User: The target is NAD(P)H-hydrate epimerase from Oscillospiraceae.

Target sequence: MKLASAAQMKELDRQAIEERGIPSIELMERAASGIAETVAGLLPRRSGKCRTAVLCGAGNNGGDGIAAARLLHLRGIRVRAFLAGSYEKLTPDALEMTRRLSECGVELEPFDPDSADQRAWVLGADVCVDALFGVGLSRDIAPESPYAPAVDWMNESRGTVVAADIASGVAADSGRVLGRAVRADRTVTFSLA

Starting minibinder: MRERRRFPIIVIGATSEEAEARFLELLAAYKEIYGLDDADYRVTAKLIDTDNIRTIEFTVEEV

In silico complex, binder last:
Amino acid sequence: MKLASAAQMKELDRQAIEERGIPSIELMERAASGIAETVAGLLPRRSGKCRTAVLCGAGNNGGDGIAAARLLHLRGIRVRAFLAGSYEKLTPDALEMTRRLSECGVELEPFDPDSADQRAWVLGADVCVDALFGVGLSRDIAPESPYAPAVDWMNESRGTVVAADIASGVAADSGRVLGRAVRADRTVTFSLA
Amino acid sequence: MRERRRFPIIVIGATSEEAEARFLELLAAYKEIYGLDDADYRVTAKLIDTDNIRTIEFTVEEV
């Protein structure tokens, strides 16, 4: 299927070049919009009963997830967002997105691998968003870390898994599994750095 | 382990050239974990026109 003419593609490329001076927080908002659009497209038109789970690391991949959770909530989609990592390690952009999430009435919950309530939400979600780690992950996901059960719960979920940037635990340069990896059904990735 | 028949990789905010490069990078990284090779899939591309977001959806479909 041809999606666009050569002229349309050249014009879209020109627009992308002109946008390269965009502040990092605005790039995160755009990334989050793409994630939220992808999630919304997986849900029925009347999605008010649908549940989403967003599992975030403290880095900017997690910030994309935190921002996406806000956008999903504002669309009337039920969402819970979980931080696998420490609040004090949130990057400046992720921290700002945490503040915006709280302003709209959703709290970023500390991920608790022993919580039956959180587990039930993640395993029963219609969509899980994997925002743990992006392409910068270079160390194995250790079995004793909170990231290990976050990966496992998403892989065990009945829902569709959408990875932000890359499936967490896949080494971008080699394809190796870094201890364990999310098996994503869709991946939303970003080229503007 | 889930088997996948259809496997979109969605690239946001990129020139066409950058989006193809990013897609090929991710496809290569996913090749082993998802059991893909050239003989077992086809790829199609779709420009998704959304407000203020250039998005190219590459669909990897297992045969």

Expert: All structures and outcomes discussed here are computed predictions, unverified by measurement.

User: Does the binder bind the target better with I10→A/R22→L/Y30→F/I33→T?

Expert: No, it is predicted to bind far worse, so the starting design remains the reference. There, binder strand residue I10 rests against target T38 and V188. On the binder's helix, R22 forms a salt bridge with target D165, Y30 hydrogen-bonds to target A167 and T187, and I33 touches target V177. The variant has no reliable placement on the target, so its new contacts are unknown and no single swap can be blamed.

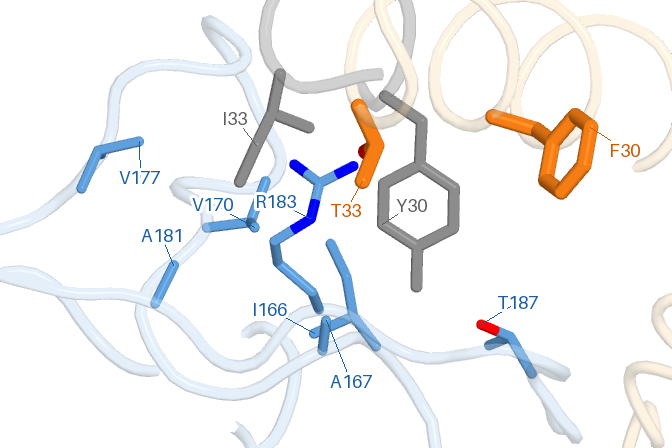
I33→T and Y30→F overlaid on the earlier pose near target I166, V170, V177 and T187, with old side chains gray, new ones orange and target residues blue. Dashes in these pictures mark polar contacts in a single prediction; the text follows the consensus of the predictions, so the two can differ.

User: Assuming the S16→L variant were built, would it beat the reference at binding the target?

Expert: Probably not; they are predicted to be even. Binder helix residue S16 hydrogen-bonds to target D13, whereas leucine finds no lasting partner and the pose shifts. Those bonds appear dispensable. The reference is unchanged.

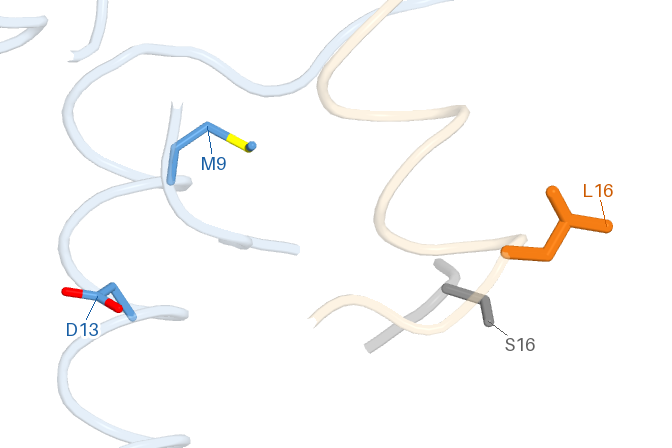
S16→L beside target M9 and D13.

User: If P8→T went into the binder, would the complex be more or less stable?

Expert: Far more stable, by prediction, and this variant becomes the reference. P8, in the binder's first strand, leans on target R186 and makes a backbone hydrogen bond with target T187. Threonine keeps that bond and adds one to the backbone of target D185. Proline has no amide hydrogen to donate, so replacing it plausibly extends the pairing between the chains. That seems to outweigh the loss of packing against target R186 and between binder I33 and target V177.

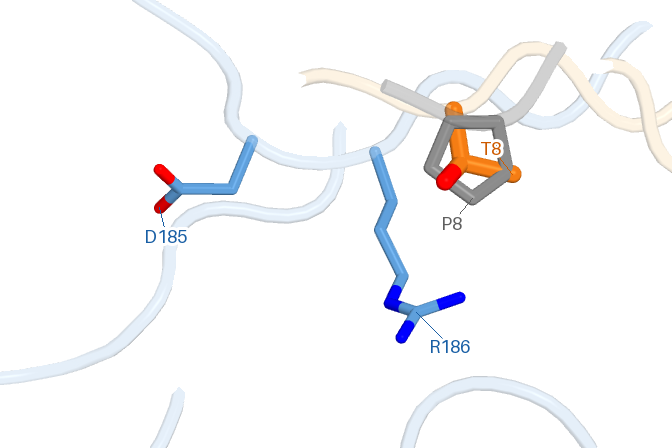
P8→T beside target D185 and R186.

User: With I9→T/A29→L, is binding tightened or loosened?

Expert: Greatly loosened, by the look of the prediction, and neither swap is kept. In the reference, binder strand residue I9 only grazes target T187 and T189, while binder helix residue A29 lies lightly against the target loop around V170 and A172. The variant yields no trustworthy pose. Leucine may crowd that loop, or threonine may weaken the binder's fold, but the two cannot be separated.

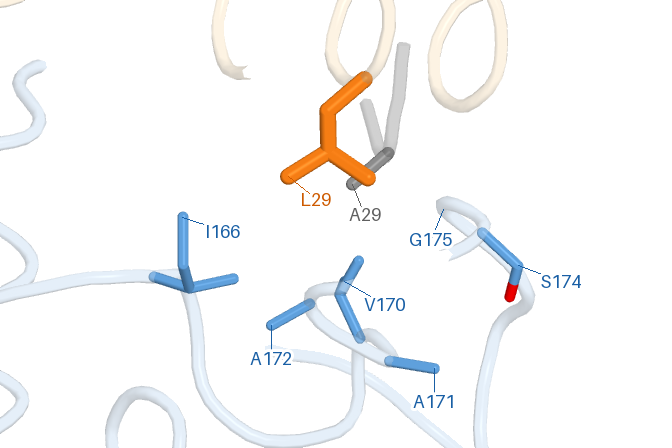
A29→L near target I166, V170, A172 and G175.

User: Might the E32→R/Y34→K variant be expected to bind more poorly?

Expert: No; predicted binding is similar. On the binder's helix, R32 hydrogen-bonds to the backbone of target G175, which glutamate only brushed. Binder K34 trades tyrosine's bond to the target A184 backbone for packing on target R183 and a salt bridge with target D185. Meanwhile binder L26 and Y30 lose some packing, which may cancel the gains. The reference stands.

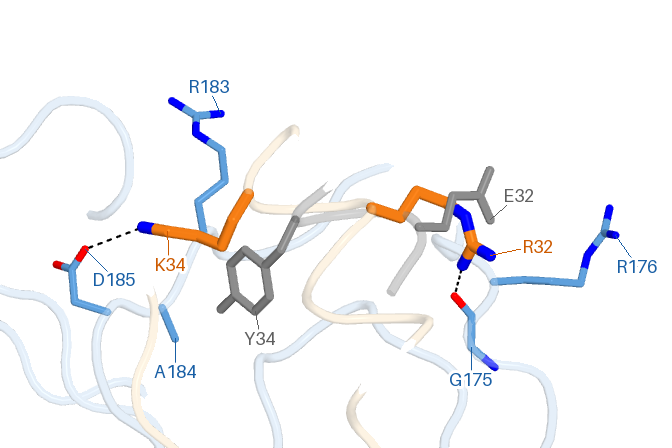
E32→R and Y34→K with target G175, R183, A184 and D185.

User: Does the binder do better with E25→R?

Expert: No, computed binding is about the same, and the swap is dropped. Binder helix residue E25 has no persistent target contact, and arginine merely skims target A172 and D173. The position seems too peripheral for its charge to matter much.

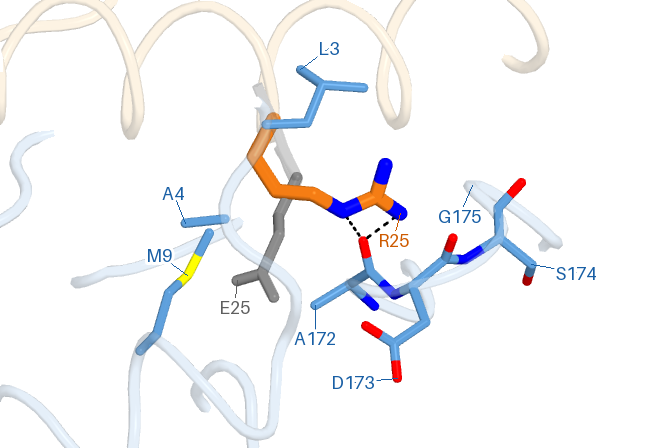
E25→R near target L3, A4, A172 and D173.

User: If R4→M/I10→V were built, would it beat the reference?

Expert: Most likely, yes; it is predicted to bind better and becomes the reference. Binder loop residue R4 has no stable partner in the previous reference, while methionine lies against target R183, probably along the nonpolar stem of that arginine. Binder V10 gives up isoleucine's contact with target T38 but retains target V188 and the backbone bonds to target T187 and T189. The pose shifts, bringing binder T8 against target R186 and binder Y34 against target R183. Either swap, or both, could account for the gain.

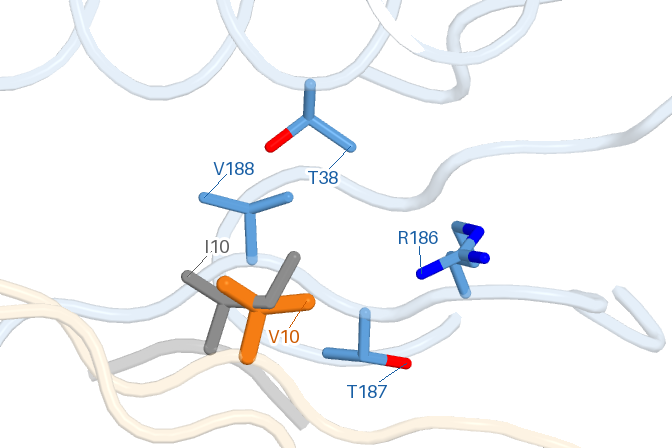
I10→V among target T38, R186, T187 and V188.

User: Would E32→P/Y34→K make the complex more or less stable?

Expert: Less stable, as modelled, so the reference holds. Binder P32 touches target G175, and binder K34 keeps the bond to the target A184 backbone but loses tyrosine's packing on target R183. The pose moves, and binder I33 loses its contact with target A181 and its backbone bond to target R183. Since Y34→K was tolerated in an earlier pair, proline distorting the helix is the likelier cause, though it is not tested alone.

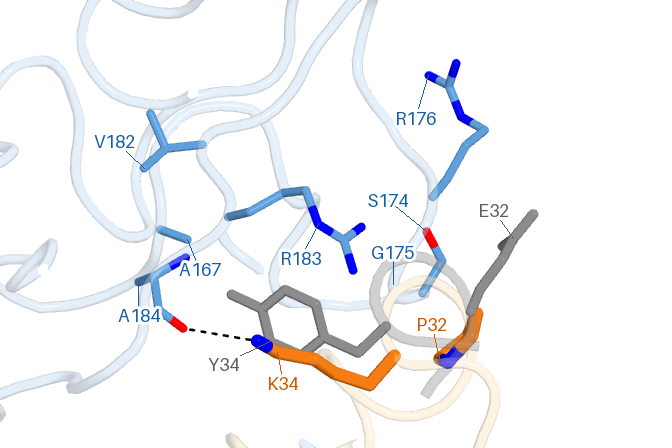
E32→P and Y34→K with target G175, R183 and A184.

User: Does V11→L/G13→D tighten or loosen binding?

Expert: It loosens it sharply in the prediction, and both swaps are discarded. Leucine at binder strand position 11 sits on target T189 as valine did. In the following binder loop, glycine 13 hardly reaches target S191 and A193, while aspartate forms a salt bridge with target R30. Binder I33 loses its backbone bond to target R183, but the contacts do not explain so large a drop. Perhaps the loop needs glycine's flexibility, or the strand prefers valine.

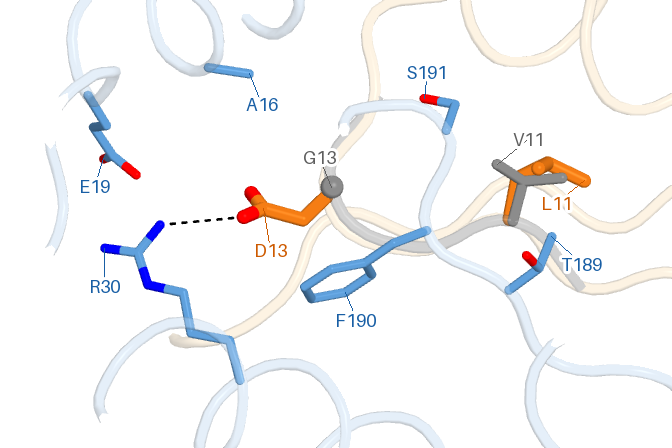
V11→L and G13→D near target R30, T189 and S191, with the old binder overlaid on the new pose.

User: Might R5→K/R22→K/E25→R/E32→I bind the target more poorly?

Expert: No; binding is expected to be similar, leaving the reference in place. Binder K22 loses arginine's salt bridge with target D165, but still lies on target T189 and bonds to the target F190 backbone. Binder I32 settles against target G175, while binder K5 and R25 make no lasting contact. The salt bridge appears replaceable, at least alongside these swaps.

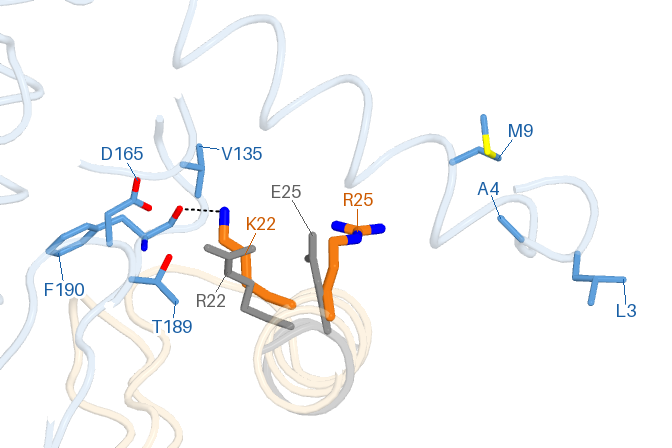
R22→K and E25→R near target L3, D165, T189 and F190.

User: Does the binder bind better with R22→K/Y30→F/E32→I/I33→A?

Expert: Yes, predicted binding is better, and all four helix swaps enter the reference. Binder K22 retains only the packing on target T189. Binder F30 loses tyrosine's hydrogen bonds but stays nestled among target I166, A167, V170 and T187. Binder I32 rests on target G175. Binder A33 gives up target A181 and R183, keeps target V170 and gains a backbone bond with target G175.

R22→K and E32→I were also in the preceding neutral variant, which points toward the other two swaps without isolating either. A smaller residue at 33 may let the helix backbone approach the target loop.

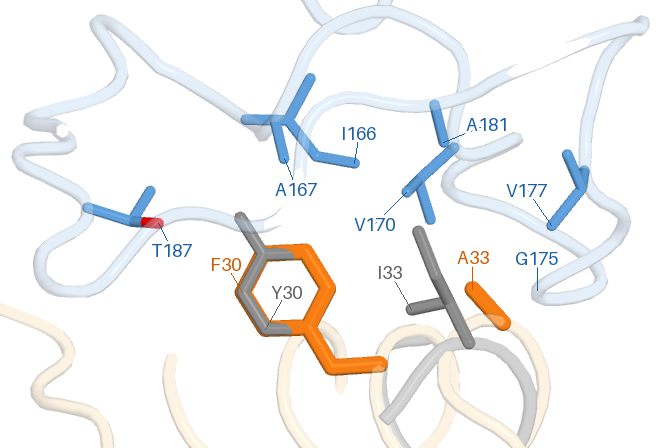
Y30→F and I33→A among target I166, V170, G175 and T187.

User: Assuming V10→I were built, would it outdo the reference?

Expert: Probably not; the predictions put them level, and valine stays. Both residues contact target V188 and pair with the backbone of target T187 and T189. Isoleucine also reaches target R186, but binder T8 loses that same contact. This reversal suggests that R4→M mattered more in the earlier pair, although the surrounding design has since changed.

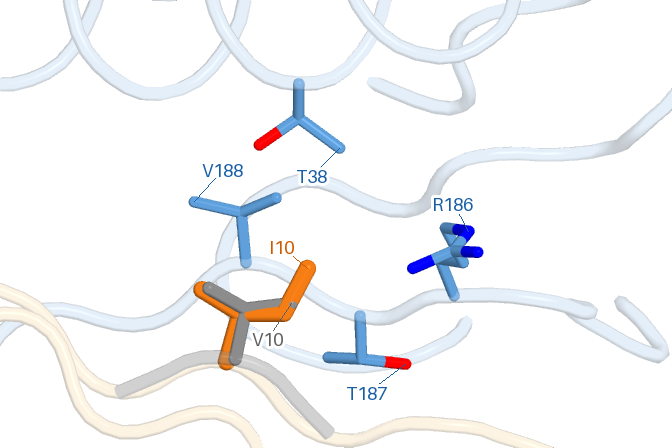
V10→I among target T38, R186, T187 and V188.

User: With A14→Q/F30→Y, would the complex be more or less stable?

Expert: About equally stable, as computed, so neither swap is adopted. Binder loop residue Q14 hydrogen-bonds to the backbone of target S191, which alanine only grazed. Binder Y30 regains its bonds to target A167 and T187, while binder A29 slips off target A172. Polar groups must shed water to form such bonds, which may explain the lack of benefit.

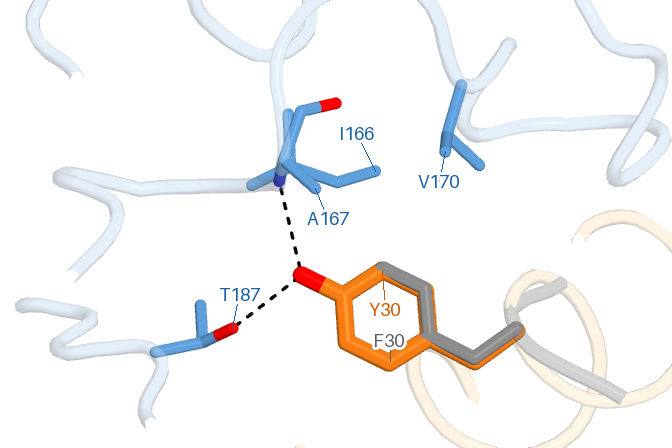
F30→Y with target I166, A167, V170 and T187.

User: With I9→Y/E18→M/F30→R/E57→L, is binding tightened or loosened?

Expert: Much loosened, going by the prediction, and the reference is retained. Arginine at binder position 30 bonds to the target A184 backbone but abandons the ring's packing on target I166, A167, V170 and T187. In the binder's third strand, L57 loses glutamate's salt bridge with target R186, and binder R2 and M4 also lose contacts. Binder Y9 gains packing on target T187, while binder position 18 remains marginal. Putting a charge in place of a ring in a largely nonpolar pocket is a plausible cause, but the other swaps may contribute.

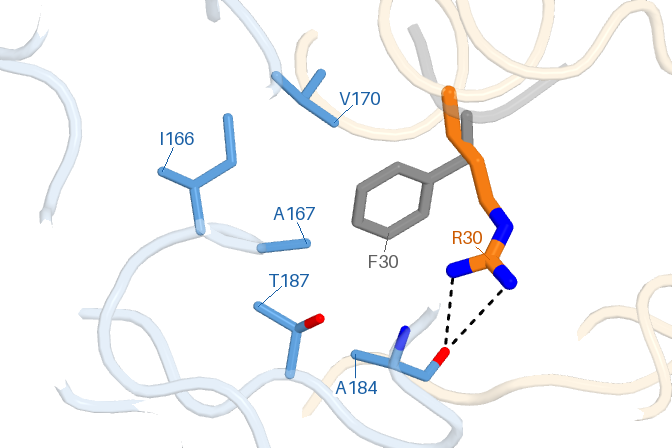
F30→R with target I166, V170, A184 and T187.

User: Might F30→Y alone be expected to bind more poorly?

Expert: No; modelled binding is similar, and phenylalanine stays. Tyrosine occupies the same pocket and adds hydrogen bonds to target T187 and the target A167 backbone. With the swap isolated, the hydroxyl appears optional.

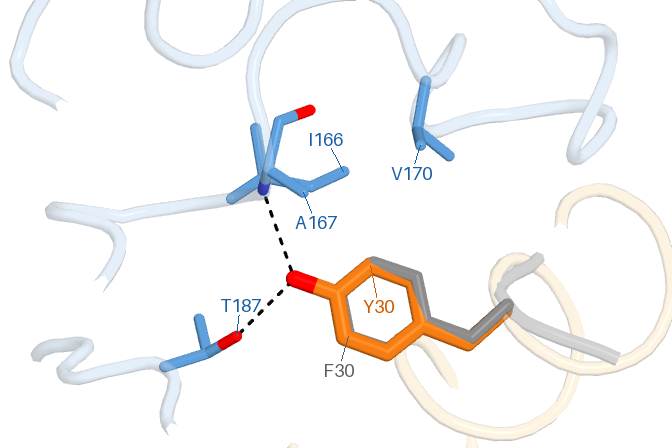
F30→Y beside target I166, A167, V170 and T187.

User: Which design is best overall?

Expert: The one carrying R4→M/P8→T/I10→V/R22→K/Y30→F/E32→I/I33→A. It is predicted to bind far better than the start, with a confidently modelled interface.

Final sequence: MREMRRFTIVVIGATSEEAEAKFLELLAAFKIAYGLDDADYRVTAKLIDTDNIRTIEFTVEEV

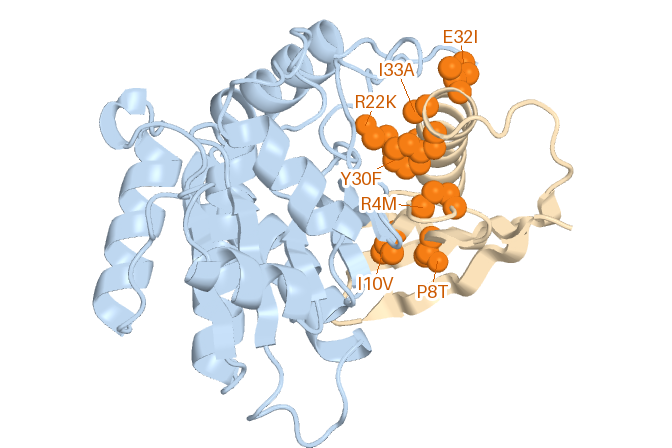
The final complex, with the target pale blue, the binder pale orange and side chains that differ from the start as orange spheres.

User: What does this target want from a binder?

Expert: The predictions favor a binder strand whose positions 8, 10 and 12 pair with the target backbone from D185 to S191. Threonine in place of proline at 8 is the clearest single gain. Valine or isoleucine suits 10, and binder I12 covers target G34, V188 and F190.

On the binder's helix, they favor phenylalanine or tyrosine at 30, supported by L26, with lysine or arginine at 22. Binder I32 and a small A33 fit against the target loop at G175, while binder M4 and Y34 flank target R183.

They disfavor variants with proline at binder position 32, arginine at 30, leucine at 29, alanine at 10 or aspartate at 13, though each appears only alongside other swaps. Overall, they reward backbone pairing and snug nonpolar packing more consistently than extra side-chain hydrogen bonds or salt bridges.